Editing a minibinder against a Sphingobium EthD domain-containing protein

The target was an EthD domain-containing protein from Sphingobium.

Target sequence: MFKLIGLLKKRGDVDFEYFKDYYENKHAPYASEVLPVGRDYRRNYVKRLRVNGVEVDDAFEYDVVTEMWFDDEAGYEKFAAAMANDEIRRNIISDEEKFLDRSKSVIMIVEECGSK

Starting binder sequence: SQEEEDAAEAERLKKRIYELIDESGDEEGLEDLEFYLKYNKKATPKEKREALKWLLAQIEEKIARQ

Predicted starting complex, target first:
Amino acid sequence: MFKLIGLLKKRGDVDFEYFKDYYENKHAPYASEVLPVGRDYRRNYVKRLRVNGVEVDDAFEYDVVTEMWFDDEAGYEKFAAAMANDEIRRNIISDEEKFLDRSKSVIMIVEECGSK
Amino acid sequence: SQEEEDAAEAERLKKRIYELIDESGDEEGLEDLEFYLKYNKKATPKEKREALKWLLAQIEEKIARQ
Repeated sequence: MFKLIGLLKKRGDVDFEYFKDYYENKHAPYASEVLPVGRDYRRNYVKRLRVNGVEVDDAFEYDVVTEMWFDDEAGYEKFAAAMANDEIRRNIISDEEKFLDRSKSVIMIVEECGSK
Repeated sequence: SQEEEDAAEAERLKKRIYELIDESGDEEGLEDLEFYLKYNKKATPKEKREALKWLLAQIEEKIARQ
């Protein structure tokens, strides 16, 4: 399993309901049509935040934790190759800018380790 | 006040966006504007001005590329 994790921040000039509706109903379907997004594509919206065992009122620094799951690195490399195409990249970035603050968002390639 | 200036600018930007949409037939721009307005009911005048300024710039850029 090869995993991409996004810690994504909404634009400061839109509310959370706008952000979630746009991502779930406009961007995620569009991205799934034009990119090889892997076996699974998940958006995890934080409901509660605990720090040192204490629930805190502060918002998490990011608004959603996004996952793309690939069977292997070759699957991720197909995704990366699609994003290297200028037209695809421009269109994806343009759509992201309608709801994301790309400058405050982080993309990670991770090694997943599981129990059992 | 700055708040009054931001609100007036936001209204001016909204009118300009509708004008450009009418002139260009930019259905995507219209959808984007209406989607923003459907939400963001508690936006401050500054936040609204910033969002509409961004949207106007996107529509202007599309027109310039045609």

All structures and binding effects described here were predicted by computation, not measured in a laboratory.

The first variant carried the binder edits E31D/F35Y/N40Q. E31 had formed a salt bridge with target K26, F35 had rested against target Y18, D21, Y22 and K26, and N40 had touched target V14 and hydrogen-bonded with target D15. The variant scored below its parent, the starting design. The bridge survived, Y35 added hydrogen bonds to target D21, and Q40 bonded to the backbone of target D13 and D15, but binder Y36 left target V14. The added bonds may not have repaid the cost of shielding polar groups from water.

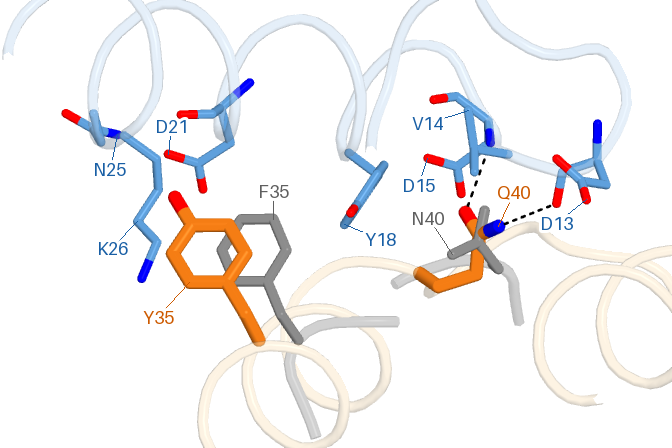
F35Y and N40Q are shown with target D13, V14, D15, Y18, D21 and K26, with old side chains gray, new ones orange and target residues blue. The close-ups each come from a single predicted structure, whose polar contacts are dashed; the text follows the consensus of the predictions, so the two can differ.

In A43Q/E47N/E61K, only E47 had approached the target, grazing its G12 and D13. The variant was superior by the score and became the parent. Q43 lay against target D15 and hydrogen-bonded to its backbone, while N47 and binder E50 settled against target D13. K61 stayed clear, and binder N40 lost its hold on target V14 and D15. Neutral amides probably suited this acidic target loop, offering hydrogen bonds without repulsion, though no edit was tested alone.

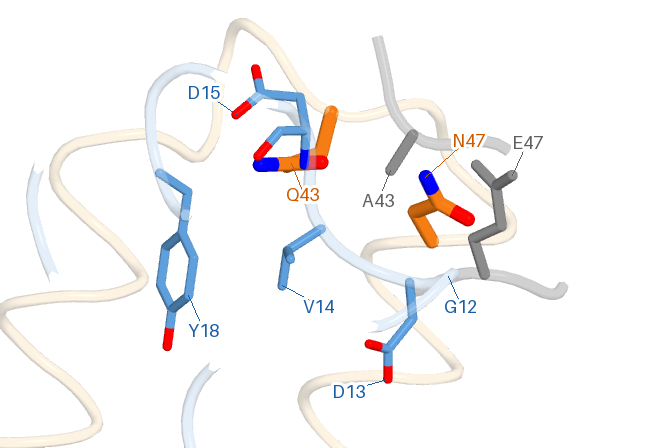
A43Q and E47N are shown with target G12, D13, V14, D15 and Y18.

D32A/F35L/K38H changed the binder's second helix, where D32 had paired with target K98, K38 had paired with target D21, and F35 had lain against target Y18 and Y22. The predicted effect was strongly negative, and the binder could not be placed reliably. Giving up the salt bridges along with the aromatic ring probably removed too much support.

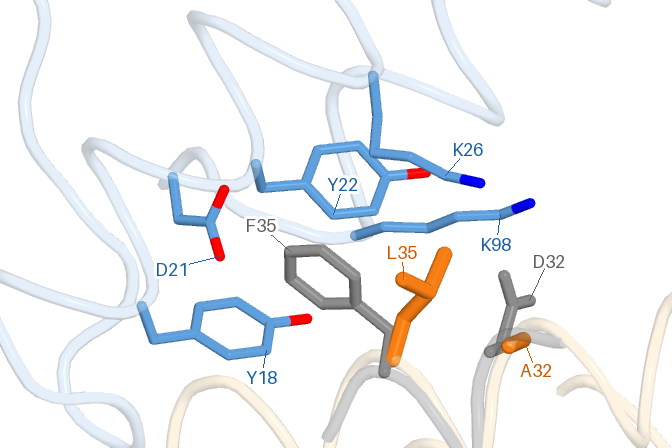
F35L and D32A, laid onto the parent's pose, are shown with target Y18, D21, Y22, K26 and K98.

E28D/D32E/Q43N altered side-chain length while preserving chemistry. E28 and D32 had both bridged to target K98, and Q43 had bonded to target D15. The variant scored far below the parent, with no dependable model of the complex. Reach may have mattered as much as charge or polarity at one or more of these positions.

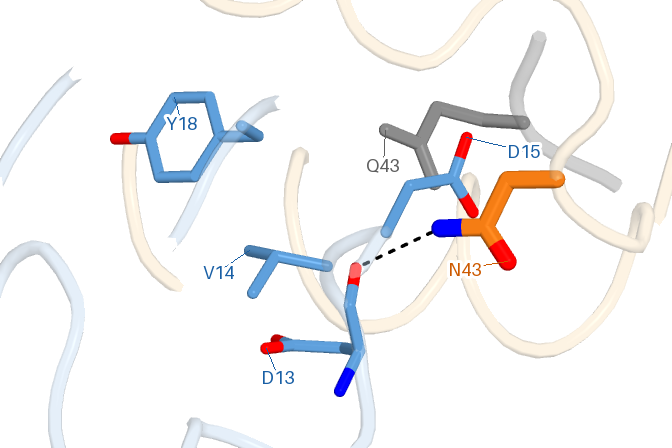
Q43N is shown with target D13, V14, D15 and Y18.

Before E31D/K42R/A51G, the binder's E31 had bridged to target K26, its K42 had bridged to target E17, and its A51 had touched target D13. The result was a predicted loss. D31 made no lasting contact, R42 moved its bridge to target D15, and G51 bonded to target D13 through its backbone. Binder Q43 and E50 packed less against the target loop. Aspartate had reached target K26 in the first variant, so its shorter length perhaps made that bridge fragile rather than impossible.

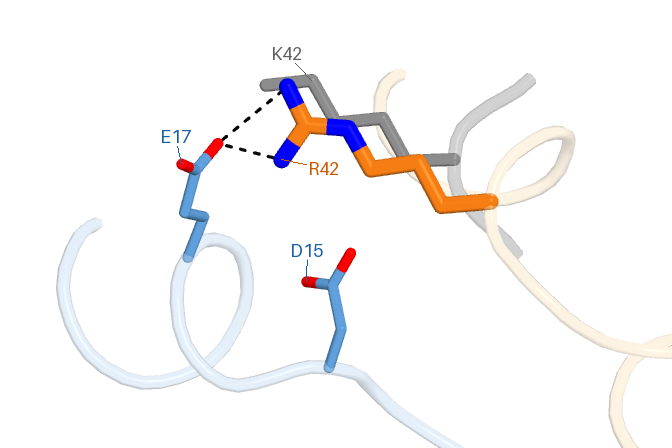
K42R is shown with target D15 and E17.

F35D/K42R/N47Y replaced the ring beside target Y18 and Y22, the lysine paired with target E17, and the amide against target D13. It was far inferior by the score, and its placement was uncertain. A plausible cause was D35, which exchanged a broad nonpolar surface for a negative charge near target D21.

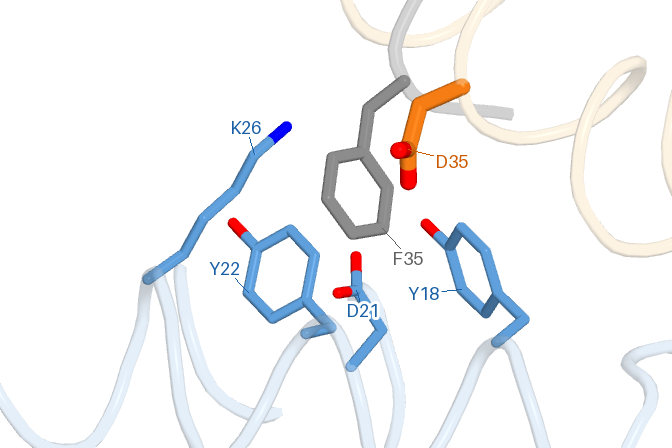
F35D is shown with target Y18, D21, Y22 and K26.

In E28L/E50Q/K62R, E28 had bridged to target K98, E50 had rested against target D13, and K62 had made no regular contact. The predicted effect was positive, and this variant became the parent. Q50 hydrogen-bonded to target D13, while L28 and R62 had no steady partners. Binder N40 regained target V14 and D15, Y36 left target Y18, and Q43 shifted to lie against target D13 and V14 while still bonding to D15. Replacing an acid with an amide beside an aspartate probably relieved repulsion, although the edits were not separated. The bridge from position 28 was evidently dispensable here.

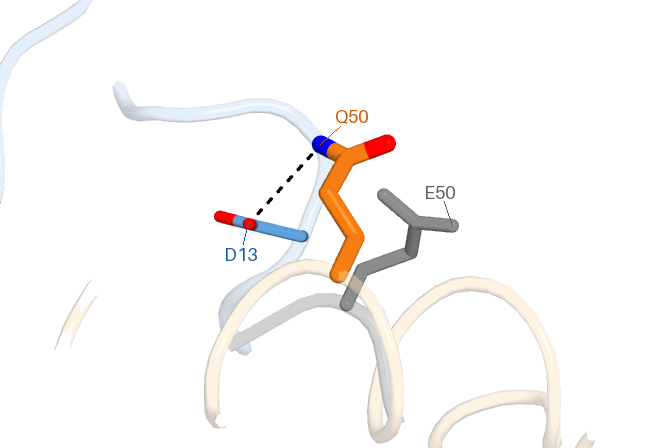
E50Q is shown with target D13.

Y39F/K41T/Q50N came next. Y39 had leaned on target E17 and Y18 and hydrogen-bonded to target D21, K41 had only brushed target D15, and Q50 had bonded to target D13. A large predicted loss followed, with no trustworthy binding mode. Phenylalanine lacked the hydroxyl for bonding to target D21, and asparagine may have been too short to reach target D13.

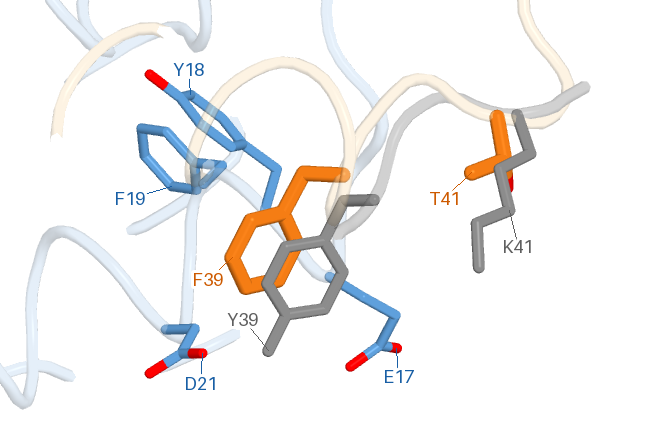
Y39F and K41T, laid onto the parent's pose, are shown with target E17, Y18, F19 and D21.

N40H/N47H/Q50F put rings in place of amides. N40 had contacted target V14, D15 and Y18, while N47 and Q50 had met target D13. The variant fell far below the parent and could not be positioned with confidence. The rigid rings may have fitted the target loop poorly, and phenylalanine could not supply the glutamine's hydrogen bond.

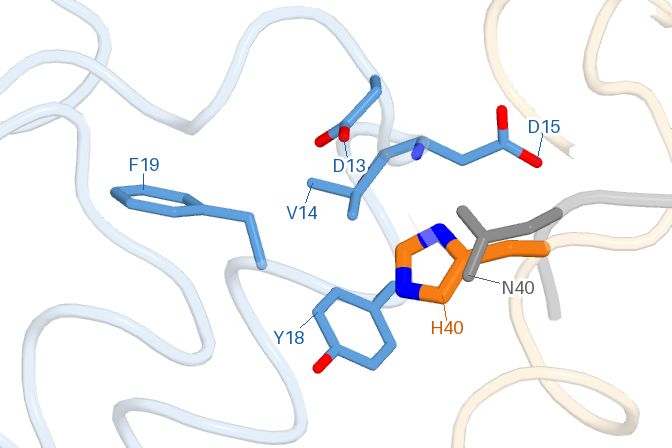
N40H, laid onto the parent's pose, is shown with target D13, V14, D15, Y18 and F19.

F35Q/Y36S/N47F changed the ring beside target Y18 and Y22, the ring on target V14, and the amide on target D13. The predicted effect was sharply negative, and the binder shifted. Q35 merely grazed target K98, S36 bonded to target D13, and F47 spread over target D13, V14 and D15. Binder Y39 and W54 also gained loop contacts, but D32 and K38 lost their bridges to target K98 and D21. The original rings had probably helped hold the binder against the target's helices, which extra loop contacts could not make up for.

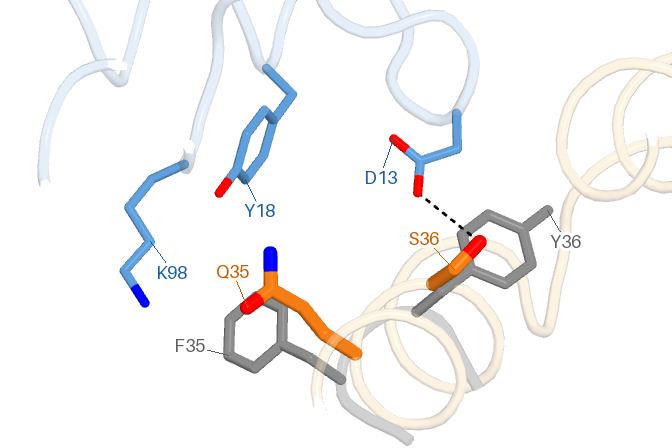
F35Q and Y36S, with the old binder laid onto the new pose, are shown with target D13, Y18 and K98.

With E31L/N40F/A51R, the edits fell on the partner of target K26, the asparagine bonded to target D15, and the alanine against target D13. The variant was much inferior by the score, and no reliable arrangement emerged. Leucine could not form a salt bridge, and the larger side chains may have crowded the target loop, despite arginine's complementary charge.

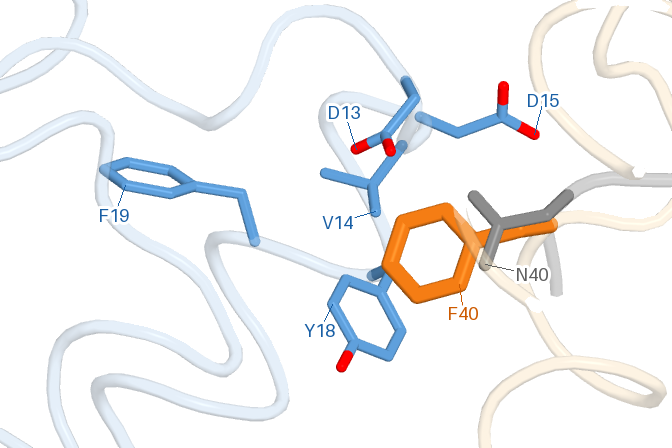
N40F, laid onto the parent's pose, is shown with target D13, V14, D15, Y18 and F19.

D32G/Q43L/A51L replaced residues that had met target K98, D15 and D13, respectively. The predicted loss was large, and the complex was poorly defined. Glycine removed a bridging charge and may have loosened the helix, while the leucines offered no polar groups to the target's aspartates.

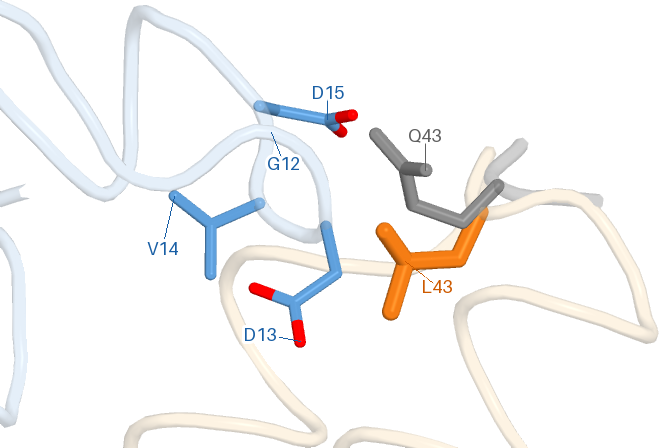
Q43L, laid onto the parent's pose, is shown with target G12, D13, V14 and D15.

In Y39F/Q43P/A51Y, Y39 and Q43 had hydrogen-bonded to target D21 and D15, and A51 had sat against target D13. The variant scored far below the parent, with no settled placement. Neither F39 nor P43 had a side chain able to hydrogen-bond, and tyrosine, like arginine and leucine before it, may have been too bulky at position 51.

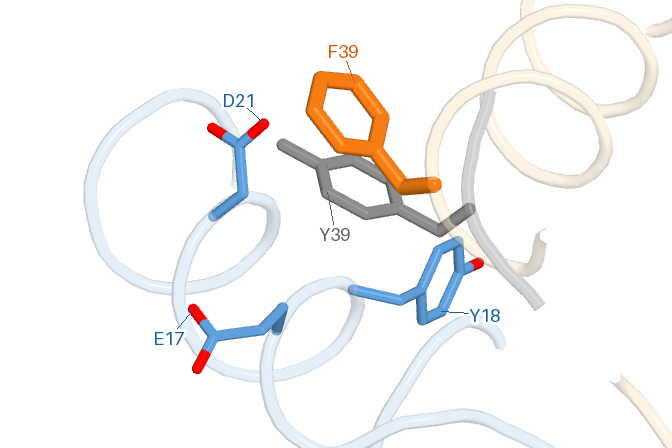
Y39F, laid onto the parent's pose, is shown with target E17, Y18 and D21.

F35W/Y39K/N47E changed the rings around target Y18 and D21, along with the amide on target D13. The predicted effect was strongly negative, and the binding geometry was unresolved. Tryptophan may have been too large, lysine lacked a flat packing surface, and glutamate returned a negative charge to the acidic loop's vicinity.

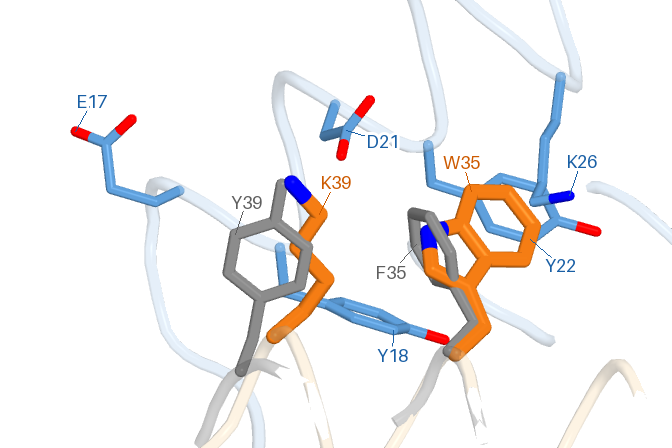
F35W and Y39K, laid onto the parent's pose, are shown with target E17, Y18, D21, Y22 and K26.

Before F35Y/K38L/A51G, F35 had lain against target Y18 and Y22, K38 had bridged to target D21, and A51 had touched target D13. This variant was far inferior by the score and lacked a credible pose. Y35 and G51 had each appeared in milder losses, so removing the bridge was a reasonable suspect, though the effects could also have accumulated.

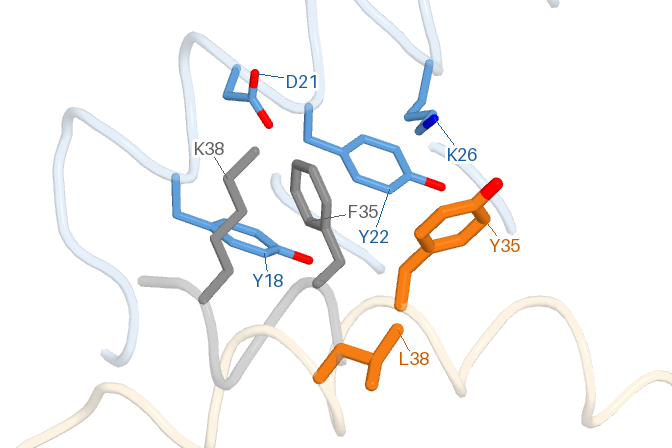
F35Y and K38L are shown with target Y18, D21, Y22 and K26.

E31R/F35D/K38W replaced the partners of target K26 and D21 and the ring between them. It produced a large predicted loss and an uncertain placement. Arginine near target K26 and aspartate near target D21 probably put repulsion where there had been attraction.

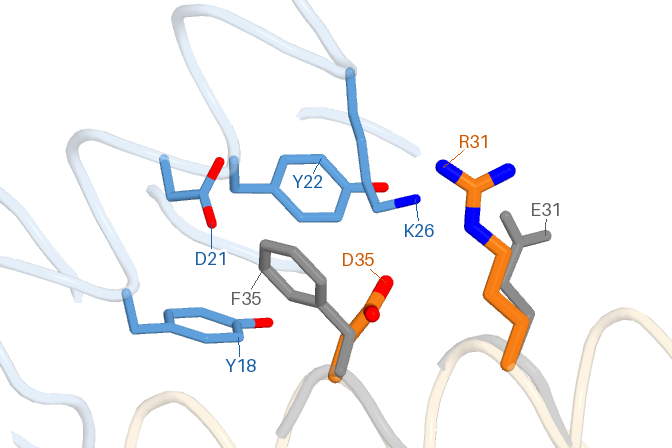
F35D and E31R, laid onto the parent's pose, are shown with target Y18, D21, Y22 and K26.

Y36F/Y39K/W54K edited aromatic residues. Y36 had touched target V14, Y39 had met target E17, Y18 and D21, and W54 had rested against target R11, E97 and K98. The variant scored far below the parent, and its position could not be established. The lysines probably sacrificed broad packing surfaces, and K54 may have been repelled by target R11 and K98.

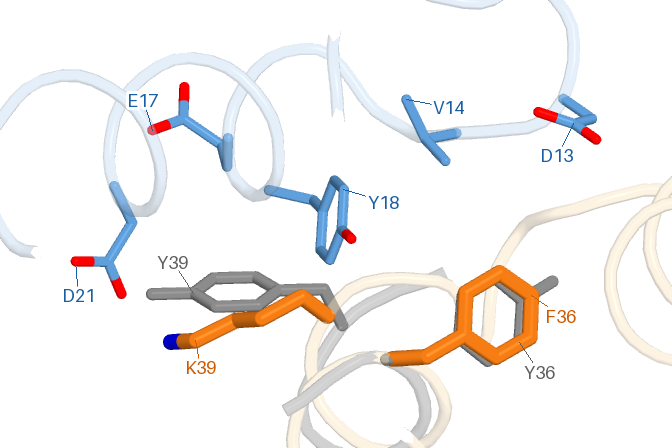
Y39K and Y36F, laid onto the parent's pose, are shown with target D13, V14, E17, Y18 and D21.

The best design overall combined A43Q/E47N/E61K with E28L/E50Q/K62R. It scored far above the start, and its interface was predicted with confidence.

Final binder sequence: SQEEEDAAEAERLKKRIYELIDESGDELGLEDLEFYLKYNKKQTPKNKRQALKWLLAQIEKRIARQ

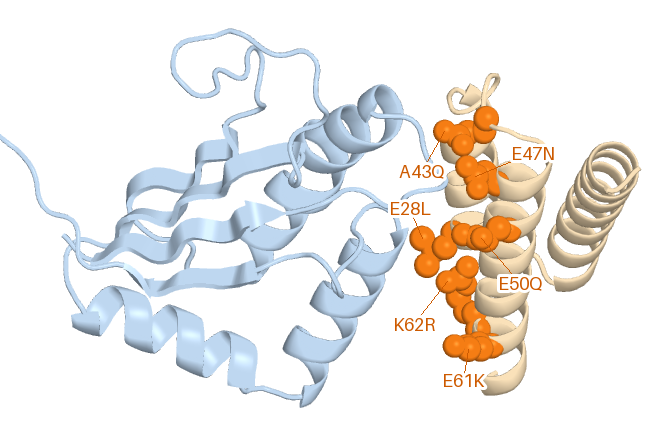
The final complex is shown with the target pale blue, the binder pale orange and side chains that differ from the start as orange spheres.

Within the limits of edits made in groups, the predictions favored an aromatic core in the binder: F35 against target Y18 and Y22, Y39 with its hydroxyl available to target D21, Y36 on target V14, and W54 against target R11, E97 and K98. Around it they favored complementary charges of suitable reach, with binder E31, D32 and K38 facing target K26, K98 and D21, respectively. Along the target's acidic D13 to D15 loop, they favored neutral amides at binder positions 40, 43, 47 and 50, and a small alanine at 51. They disfavored acids or bulky replacements beside that loop, substitutions in the aromatic core, and loss of the salt bridges from positions 31, 32 and 38.